A binder for this site on a bacterial DUF669 domain-containing protein faces a mixed chemical problem. Strands, loops and part of a helix present charged, polar and hydrophobic groups side by side, and any polar group that the binder covers needs a substitute for the water it loses. All structures and outcomes described here are computed predictions, untested by experiment.

Target sequence: MAFNFRELNLSGVDISSAPQILQPGRYVVTITDAFIKQTRNGGSAVELSLTDVKGQGTLRAWINVNVPASQTATRIGREQLKALLIHGGHPTPDNPSDIASLKGLKVGASVQKDTYTMDGEERTGSKLKGFFDPSEIDPDTPKKPSPGTGMTESVDKDDSADEAIPF

Starting binder sequence: DDDDDDEKGDAILEKLAAQFVAAIKSGGSNKDTLKQAFYALVQQYLAMTSSGSSSSEEDLEDAIDLFNAYLRGYYSYFMNDLLDELLDN

Here is the predicted structure of the unmutated complex.
Amino acid sequence: MAFNFRELNLSGVDISSAPQILQPGRYVVTITDAFIKQTRNGGSAVELSLTDVKGQGTLRAWINVNVPASQTATRIGREQLKALLIHGGHPTPDNPSDIASLKGLKVGASVQKDTYTMDGEERTGSKLKGFFDPSEIDPDTPKKPSPGTGMTESVDKDDSADEAIPF
Amino acid sequence: DDDDDDEKGDAILEKLAAQFVAAIKSGGSNKDTLKQAFYALVQQYLAMTSSGSSSSEEDLEDAIDLFNAYLRGYYSYFMNDLLDELLDN
Repeated sequence: MAFNFRELNLSGVDISSAPQILQPGRYVVTITDAFIKQTRNGGSAVELSLTDVKGQGTLRAWINVNVPASQTATRIGREQLKALLIHGGHPTPDNPSDIASLKGLKVGASVQKDTYTMDGEERTGSKLKGFFDPSEIDPDTPKKPSPGTGMTESVDKDDSADEAIPF
Repeated sequence: DDDDDDEKGDAILEKLAAQFVAAIKSGGSNKDTLKQAFYALVQQYLAMTSSGSSSSEEDLEDAIDLFNAYLRGYYSYFMNDLLDELLDN
């Protein structure tokens, strides 16, 4: 259906500066948008917009919830989502039920550098490495007792140039 | 004979996705070449998992969706932008 410019209505549209992509670092972010993405085979993912609370930029993250042909991708994605819910302080992290309940959550996000080359030019991007308790970098947030502290700082693997998996 | 061996399909998906990522990171490719490489890997996946000689258009679209989800979920932010460009057409 073709767009009709005469019907354009911009009431309620905010003026914003161009968003910046979060550079590598550790941030406290708010989830500003969350969408369910579904495929015809019953696959499902959550696409998130992560906005730094200090205004340093945004990052888009894709978290698989079900990848029908890949139990590994499904497990890893569900672990990522659970970490988001736990560290974001969701009231029911085992069963978030409503995608809208993710919006507004405040969580630590670790962002790493990633590079690739196209057309002879090196391009630098940002990769979401994982989520963490925002009290690790926000001194005003009470630190929760940790039953092992094993998941802080992504202890499983360094992020080299050929890292193909989140963990 | 072939069962729904999720472990075999998972291994094939991982291997082929890694080949695509290696092509991106090795440099020297352009958008059109990467698009051709993406669809070639999708076809290879279908050949290795369907046990048939030909696949329907629905099987092709399902495999594209599968690689799209797998690559976006496992790799960097640039993968989201790249796949948007490759699959938007």

Each mutant is made from, and compared with, the best design so far, called the baseline. Residues belong to the binder unless identified as the target's.

Ala69Met, in helix 3, gives a far better predicted binder. The starting design cannot be placed on the target with confidence, whereas Met69 settles against target Thr39, Gly43 and Ser44 while its backbone hydrogen-bonds to target Asn64. A long, flexible, nonpolar side chain probably fills a space among these small residues that alanine cannot reach. This mutant becomes the baseline.

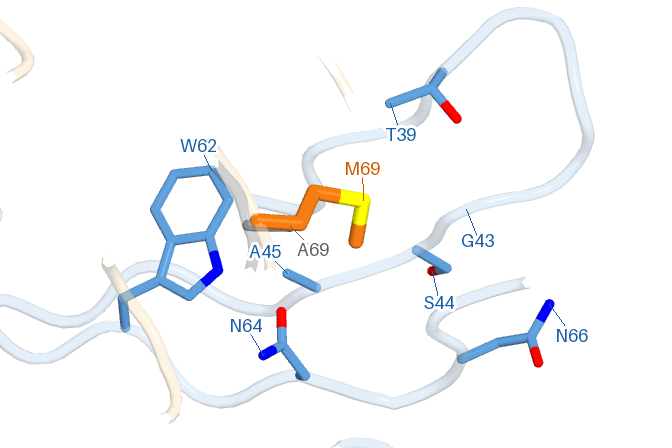
Ala69Met, with the old side chain in gray, the new one in orange and target residues, including Thr39, Gly43, Ser44 and Asn64, in blue. Here and below, any dashes link polar atoms that lie close in one sampled model; a bond that most other predictions lack is treated as absent in the text.

Leu13Phe with Lys25Val, both in helix 1, leaves predicted binding about the same. Phe13 rests on target Ala69, which leucine only grazes, but Val25 gives up lysine's salt bridge to target Asp114 and its hydrogen bond to the backbone of target Thr115. Glu14 also replaces Asp10 as the partner of target Ser70. Gains and losses may cancel, and neither substitution is kept.

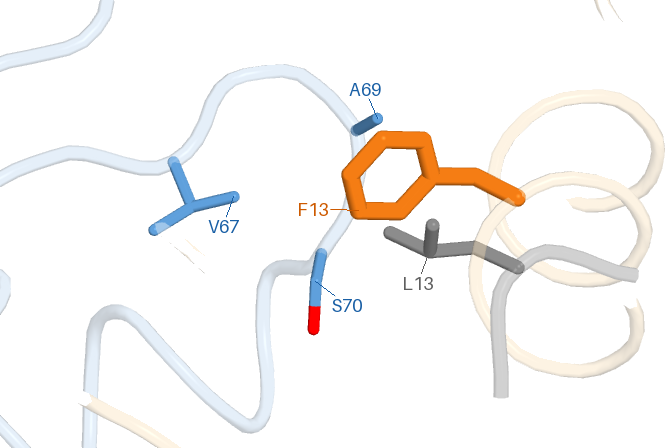
Leu13Phe beside target Val67, Ala69 and Ser70.

The Gln36Lys mutant is neither a better nor a poorer predicted binder. Neither side chain at this helix 2 position makes lasting contact with the target, so the added charge presumably has nothing to engage. The baseline stands.

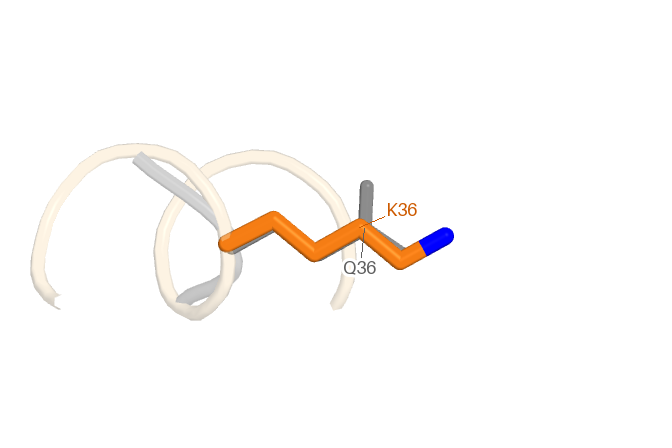
Gln36Lys, with no target residue near enough to draw.

Gly28Asp, in a loop, also makes little difference to predicted binding. Glycine only brushes target Thr117 and Gly120, and aspartate finds no steady partner. Little is lost or gained, and the mutant is set aside.

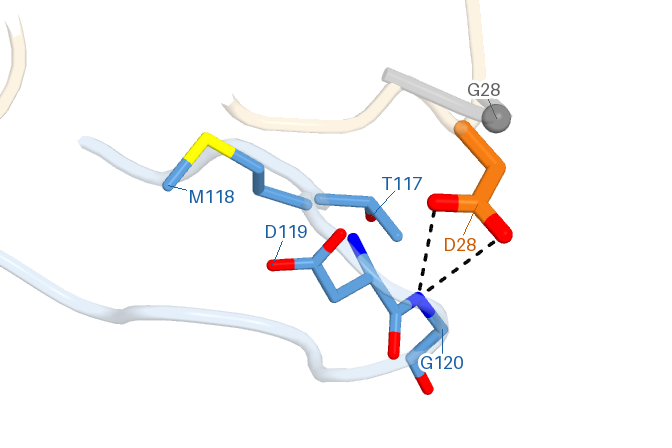
Gly28Asp near target Thr117, Met118, Asp119 and Gly120.

Gly28Asp combined with Asn80Phe yields a better predicted binder. In helix 4, Asn80 scarcely reaches target Arg60 and Trp62, but Phe80 lies against both and against target Ala61. An aromatic ring suits the flat surfaces of arginine and tryptophan. This time Asp28 meets target Thr117 and Asp119 and hydrogen-bonds to the backbone of target Asp119 and Gly120, while Met69 and Tyr74 gain contact with target Asn64. Since Gly28Asp alone is neutral, Phe80 is the likelier cause, although the two may cooperate. Both enter the baseline.

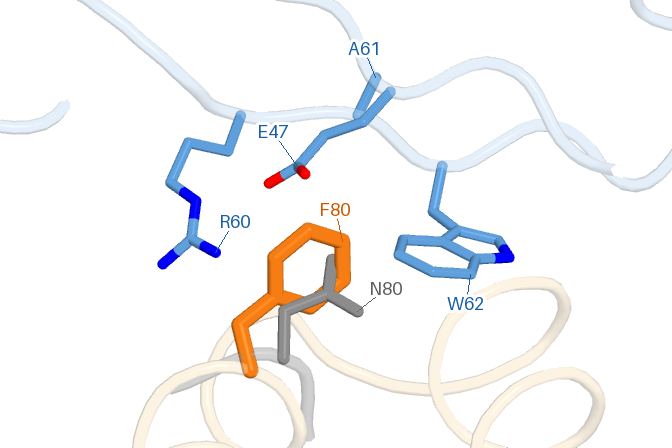
Asn80Phe with target Glu47, Arg60, Ala61 and Trp62.

Tyr70Leu makes a far poorer predicted binder. Tyr70, in helix 3, leans on target Ala73, and with leucine there the binder no longer has a reliable placement. The ring may provide reach or shape that leucine lacks, though so modest a contact hardly explains the size of the loss. Tyrosine stays.

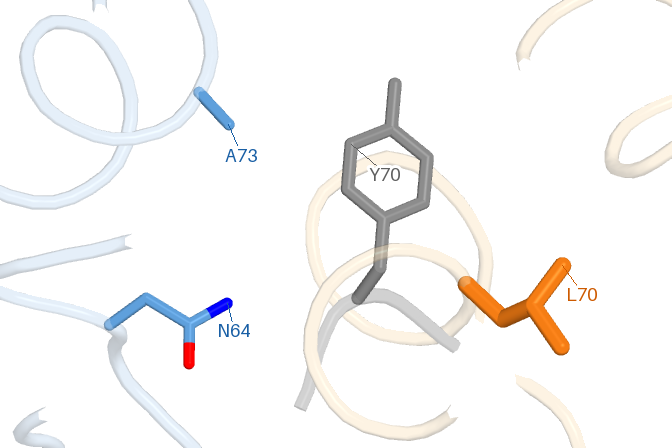
Tyr70Leu, laid onto the earlier design's pose, near target Asn64 and Ala73.

The Gly73Gln mutant is likewise a far poorer predicted binder. Gly73, in helix 3, sits just within reach of target Trp62, Asn64 and Gln80. Glutamine presses on target Asn64 and hydrogen-bonds to it, while Tyr74 loses its hydrogen bonds to that residue and to the backbone of target Ala73. Despite its new bonds, the larger side chain may crowd a close approach that glycine permits, and it is rejected.

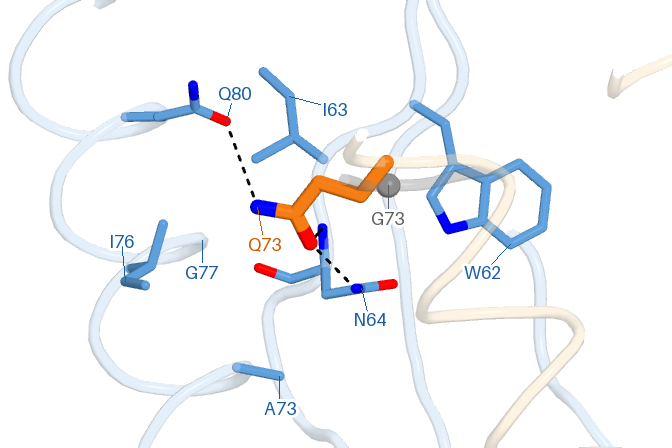
Gly73Gln among target residues including Trp62, Asn64 and Gln80.

Met69Gln produces a far poorer predicted binder. Glutamine still touches target Thr39 and Asn64, and adds hydrogen bonds, including ones to the backbone of target Ser44 and Asn66. However, methionine's packing against target Gly43 and Ser44 disappears. The new bonds plausibly fail to repay the lost nonpolar fit and the cost of stripping water from an amide. Met69 remains.

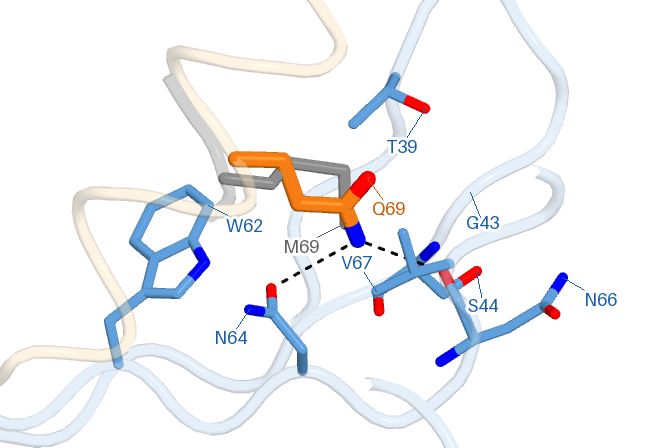
Met69Gln with target residues including Thr39, Gly43, Ser44, Asn64 and Asn66.

Tyr74His together with Asp84Arg gives a poorer predicted binder. In helix 3, Tyr74 contacts target Asn64, Ala73 and Ile76, whereas the smaller histidine only skims the last of these. In helix 4, Asp84 forms a salt bridge with target Arg60, which the positively charged Arg84 cannot replace. Tyr77 also shifts from target Ile21 and Ser126 toward target Glu47 and Trp62. Either substitution could be responsible, and both are dropped.

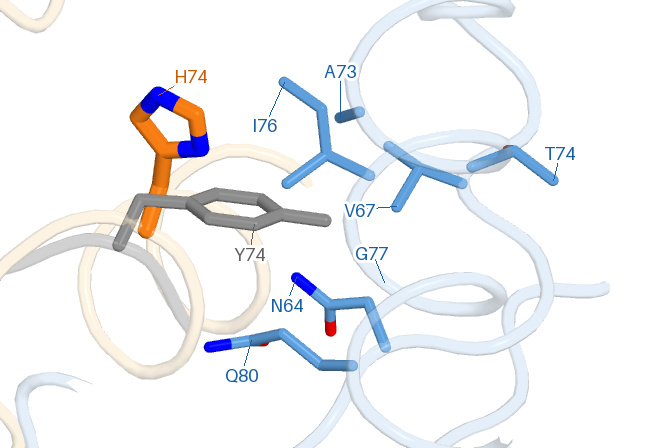
Tyr74His near target residues including Asn64, Ala73 and Ile76.

With Ser29Gln, predicted binding is essentially unchanged. This loop residue already pairs its backbone with that of target Asp119. Glutamine extends the pairing to target Thr117 and lies against target Met118, but the extra contacts bring no evident benefit, and serine is retained.

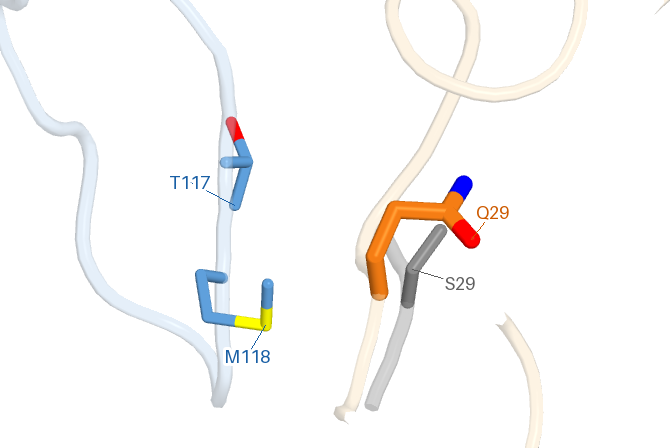
Ser29Gln beside target Thr117 and Met118.

Arg72Tyr, in helix 3, results in a far poorer predicted binder. Arg72 rests on target Trp62, close to the like charge of target Arg60. Tyrosine keeps the tryptophan contact and removes the apparent repulsion, so the local contacts do not explain the decline. Met69 and Tyr74 lose contacts with target Asn64, which may signal a wider shift. The baseline keeps arginine.

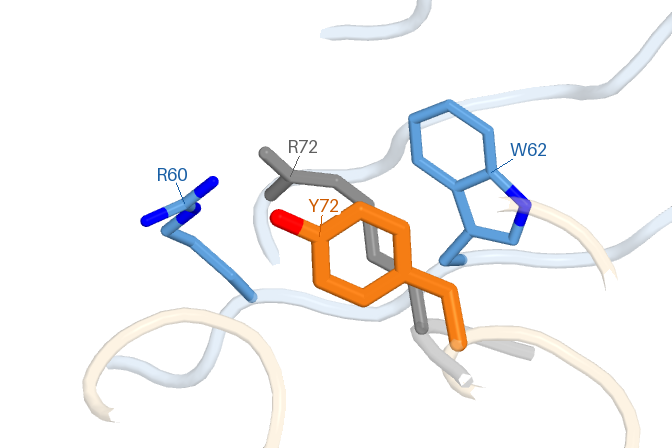
Arg72Tyr with target Arg60 and Trp62.

The Asp84Ser mutant is a poorer predicted binder and is discarded. Short, neutral serine has no lasting contact with the target, and the salt bridge to target Arg60 is gone. This suggests that the charge pair matters, and that its loss contributes to the earlier result with Arg84.

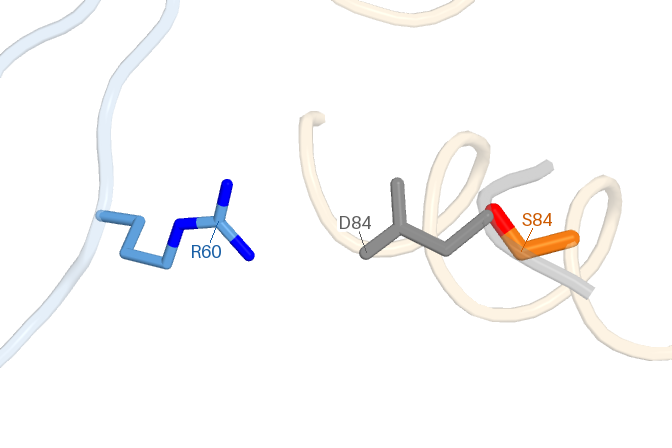
Asp84Ser near target Arg60.

Pairing Gly27Ser with Met69Gln makes a poorer predicted binder. Loop position 27 has only a glancing contact with target Thr117 before and after. Gln69 again trades packing against target Gly43 and Ser44 for hydrogen bonds, and its effect alone makes it the probable cause. Neither substitution is carried forward.

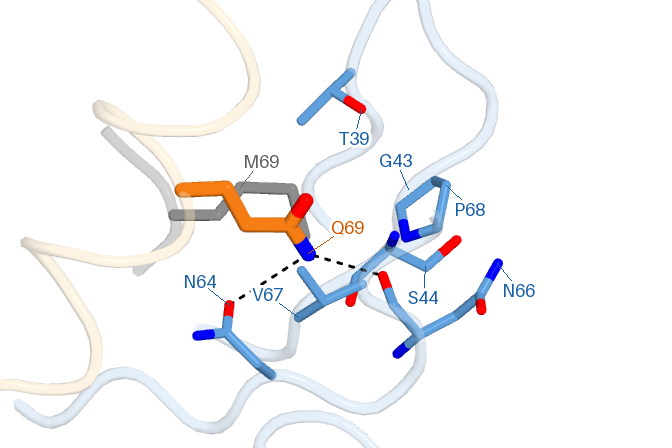
Met69Gln in the double mutant, with target residues including Thr39, Ser44, Asn64 and Asn66.

Arg72Leu gives a poorer predicted binder. Like tyrosine, leucine stays on target Trp62 and removes the positive charge beside target Arg60, and again contacts with target Asn64 are lost elsewhere. Covering the tryptophan appears to be insufficient. Arginine's length or charge may help in a way that the contacts do not reveal, and it stays.

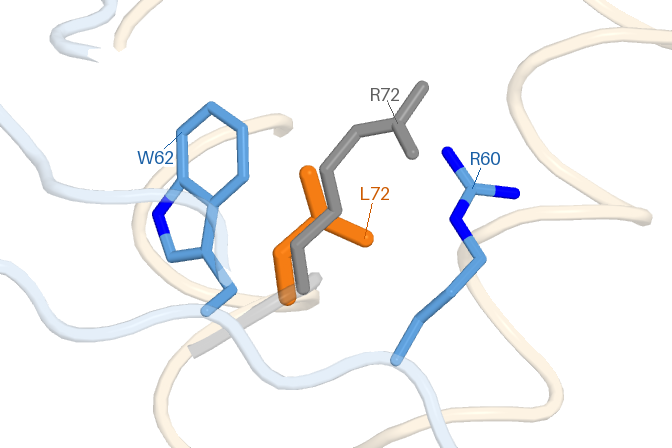
Arg72Leu beside target Arg60 and Trp62.

With Asp84Trp, the design is a poorer predicted binder. For all its size, tryptophan finds no steady hold on the target, and it forfeits the salt bridge to target Arg60. Basic, small polar and aromatic replacements all share this loss, which points to a need for negative charge. The baseline is unchanged.

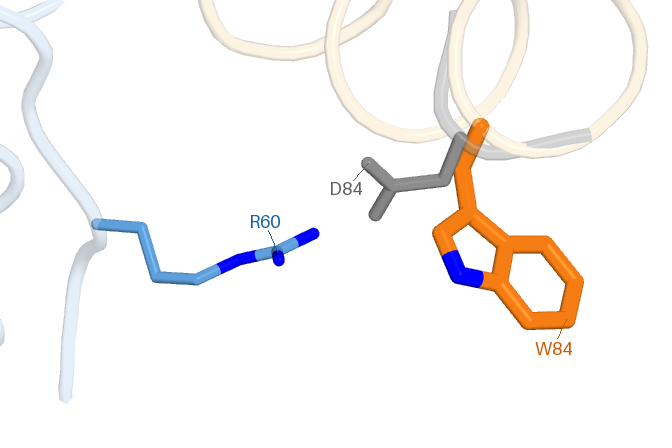
Asp84Trp near target Arg60.

Tyr75Asn, in the loop between helices 3 and 4, yields a better predicted binder. Tyrosine has no persistent partner on the target. Asn75 hydrogen-bonds to the backbone of target Trp62, and both nestles against target Leu128 and pairs backbones with it. A compact amide probably lets the loop approach these strands more closely. Asp10 and Leu13 also gain contact with target Ala69. Tyr74 lets go of target Asn64, as it does in several poorer mutants, so that contact seems dispensable. The substitution is kept.

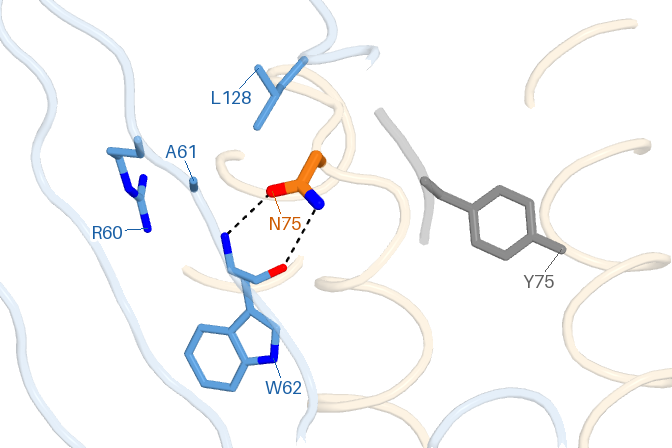
Tyr75Asn, with the old binder laid onto the new pose, beside target Arg60, Ala61, Trp62 and Leu128.

The best design overall carries Gly28Asp, Ala69Met, Tyr75Asn and Asn80Phe. It is a far better predicted binder than the start, and its interface is modelled with confidence.

Final binder sequence: DDDDDDEKGDAILEKLAAQFVAAIKSGDSNKDTLKQAFYALVQQYLAMTSSGSSSSEEDLEDAIDLFNMYLRGYNSYFMFDLLDELLDN

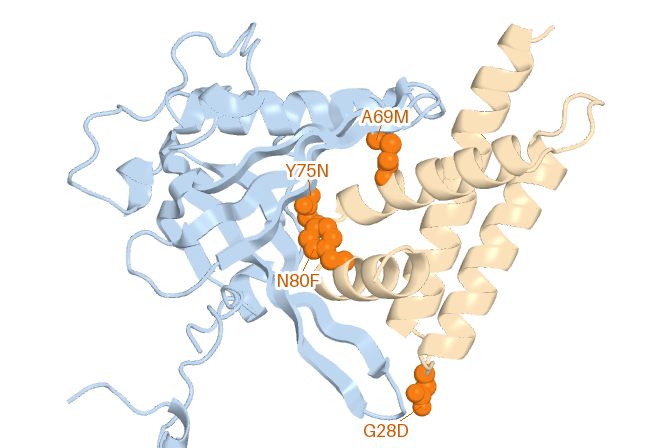
The whole final complex, with the target in pale blue, the binder in pale orange and the side chains that differ from the start as orange spheres.

The predictions favor an interface carried by helices 3 and 4 and the loop between them. Position 69 calls for a flexible nonpolar side chain against target Thr39, Gly43 and Ser44, and position 75 for a small amide that can bond to the target's backbone. An acid at 84 should face target Arg60. An aromatic ring at 80 appears to suit target Arg60 and Trp62, although it is tested only alongside Asp28. Tyr70, Arg72 and Gly73 each outperform the replacements tried. Further support, not probed by substitution, comes from Tyr77 on target Ile21, Leu59 and Arg60, Phe78 on target Tyr116 and Met118, and the salt bridges of Glu58 and Asp62 with target Arg40.

The predictions argue against a polar amide at 69, added bulk at 73, loss of the ring at 70 or the acid at 84, and a hydrophobic replacement for Arg72 to relieve its apparent charge conflict. Extra hydrogen bonds alone are an unreliable guide at this site, where they seem to help predicted binding only if the side chain also fits.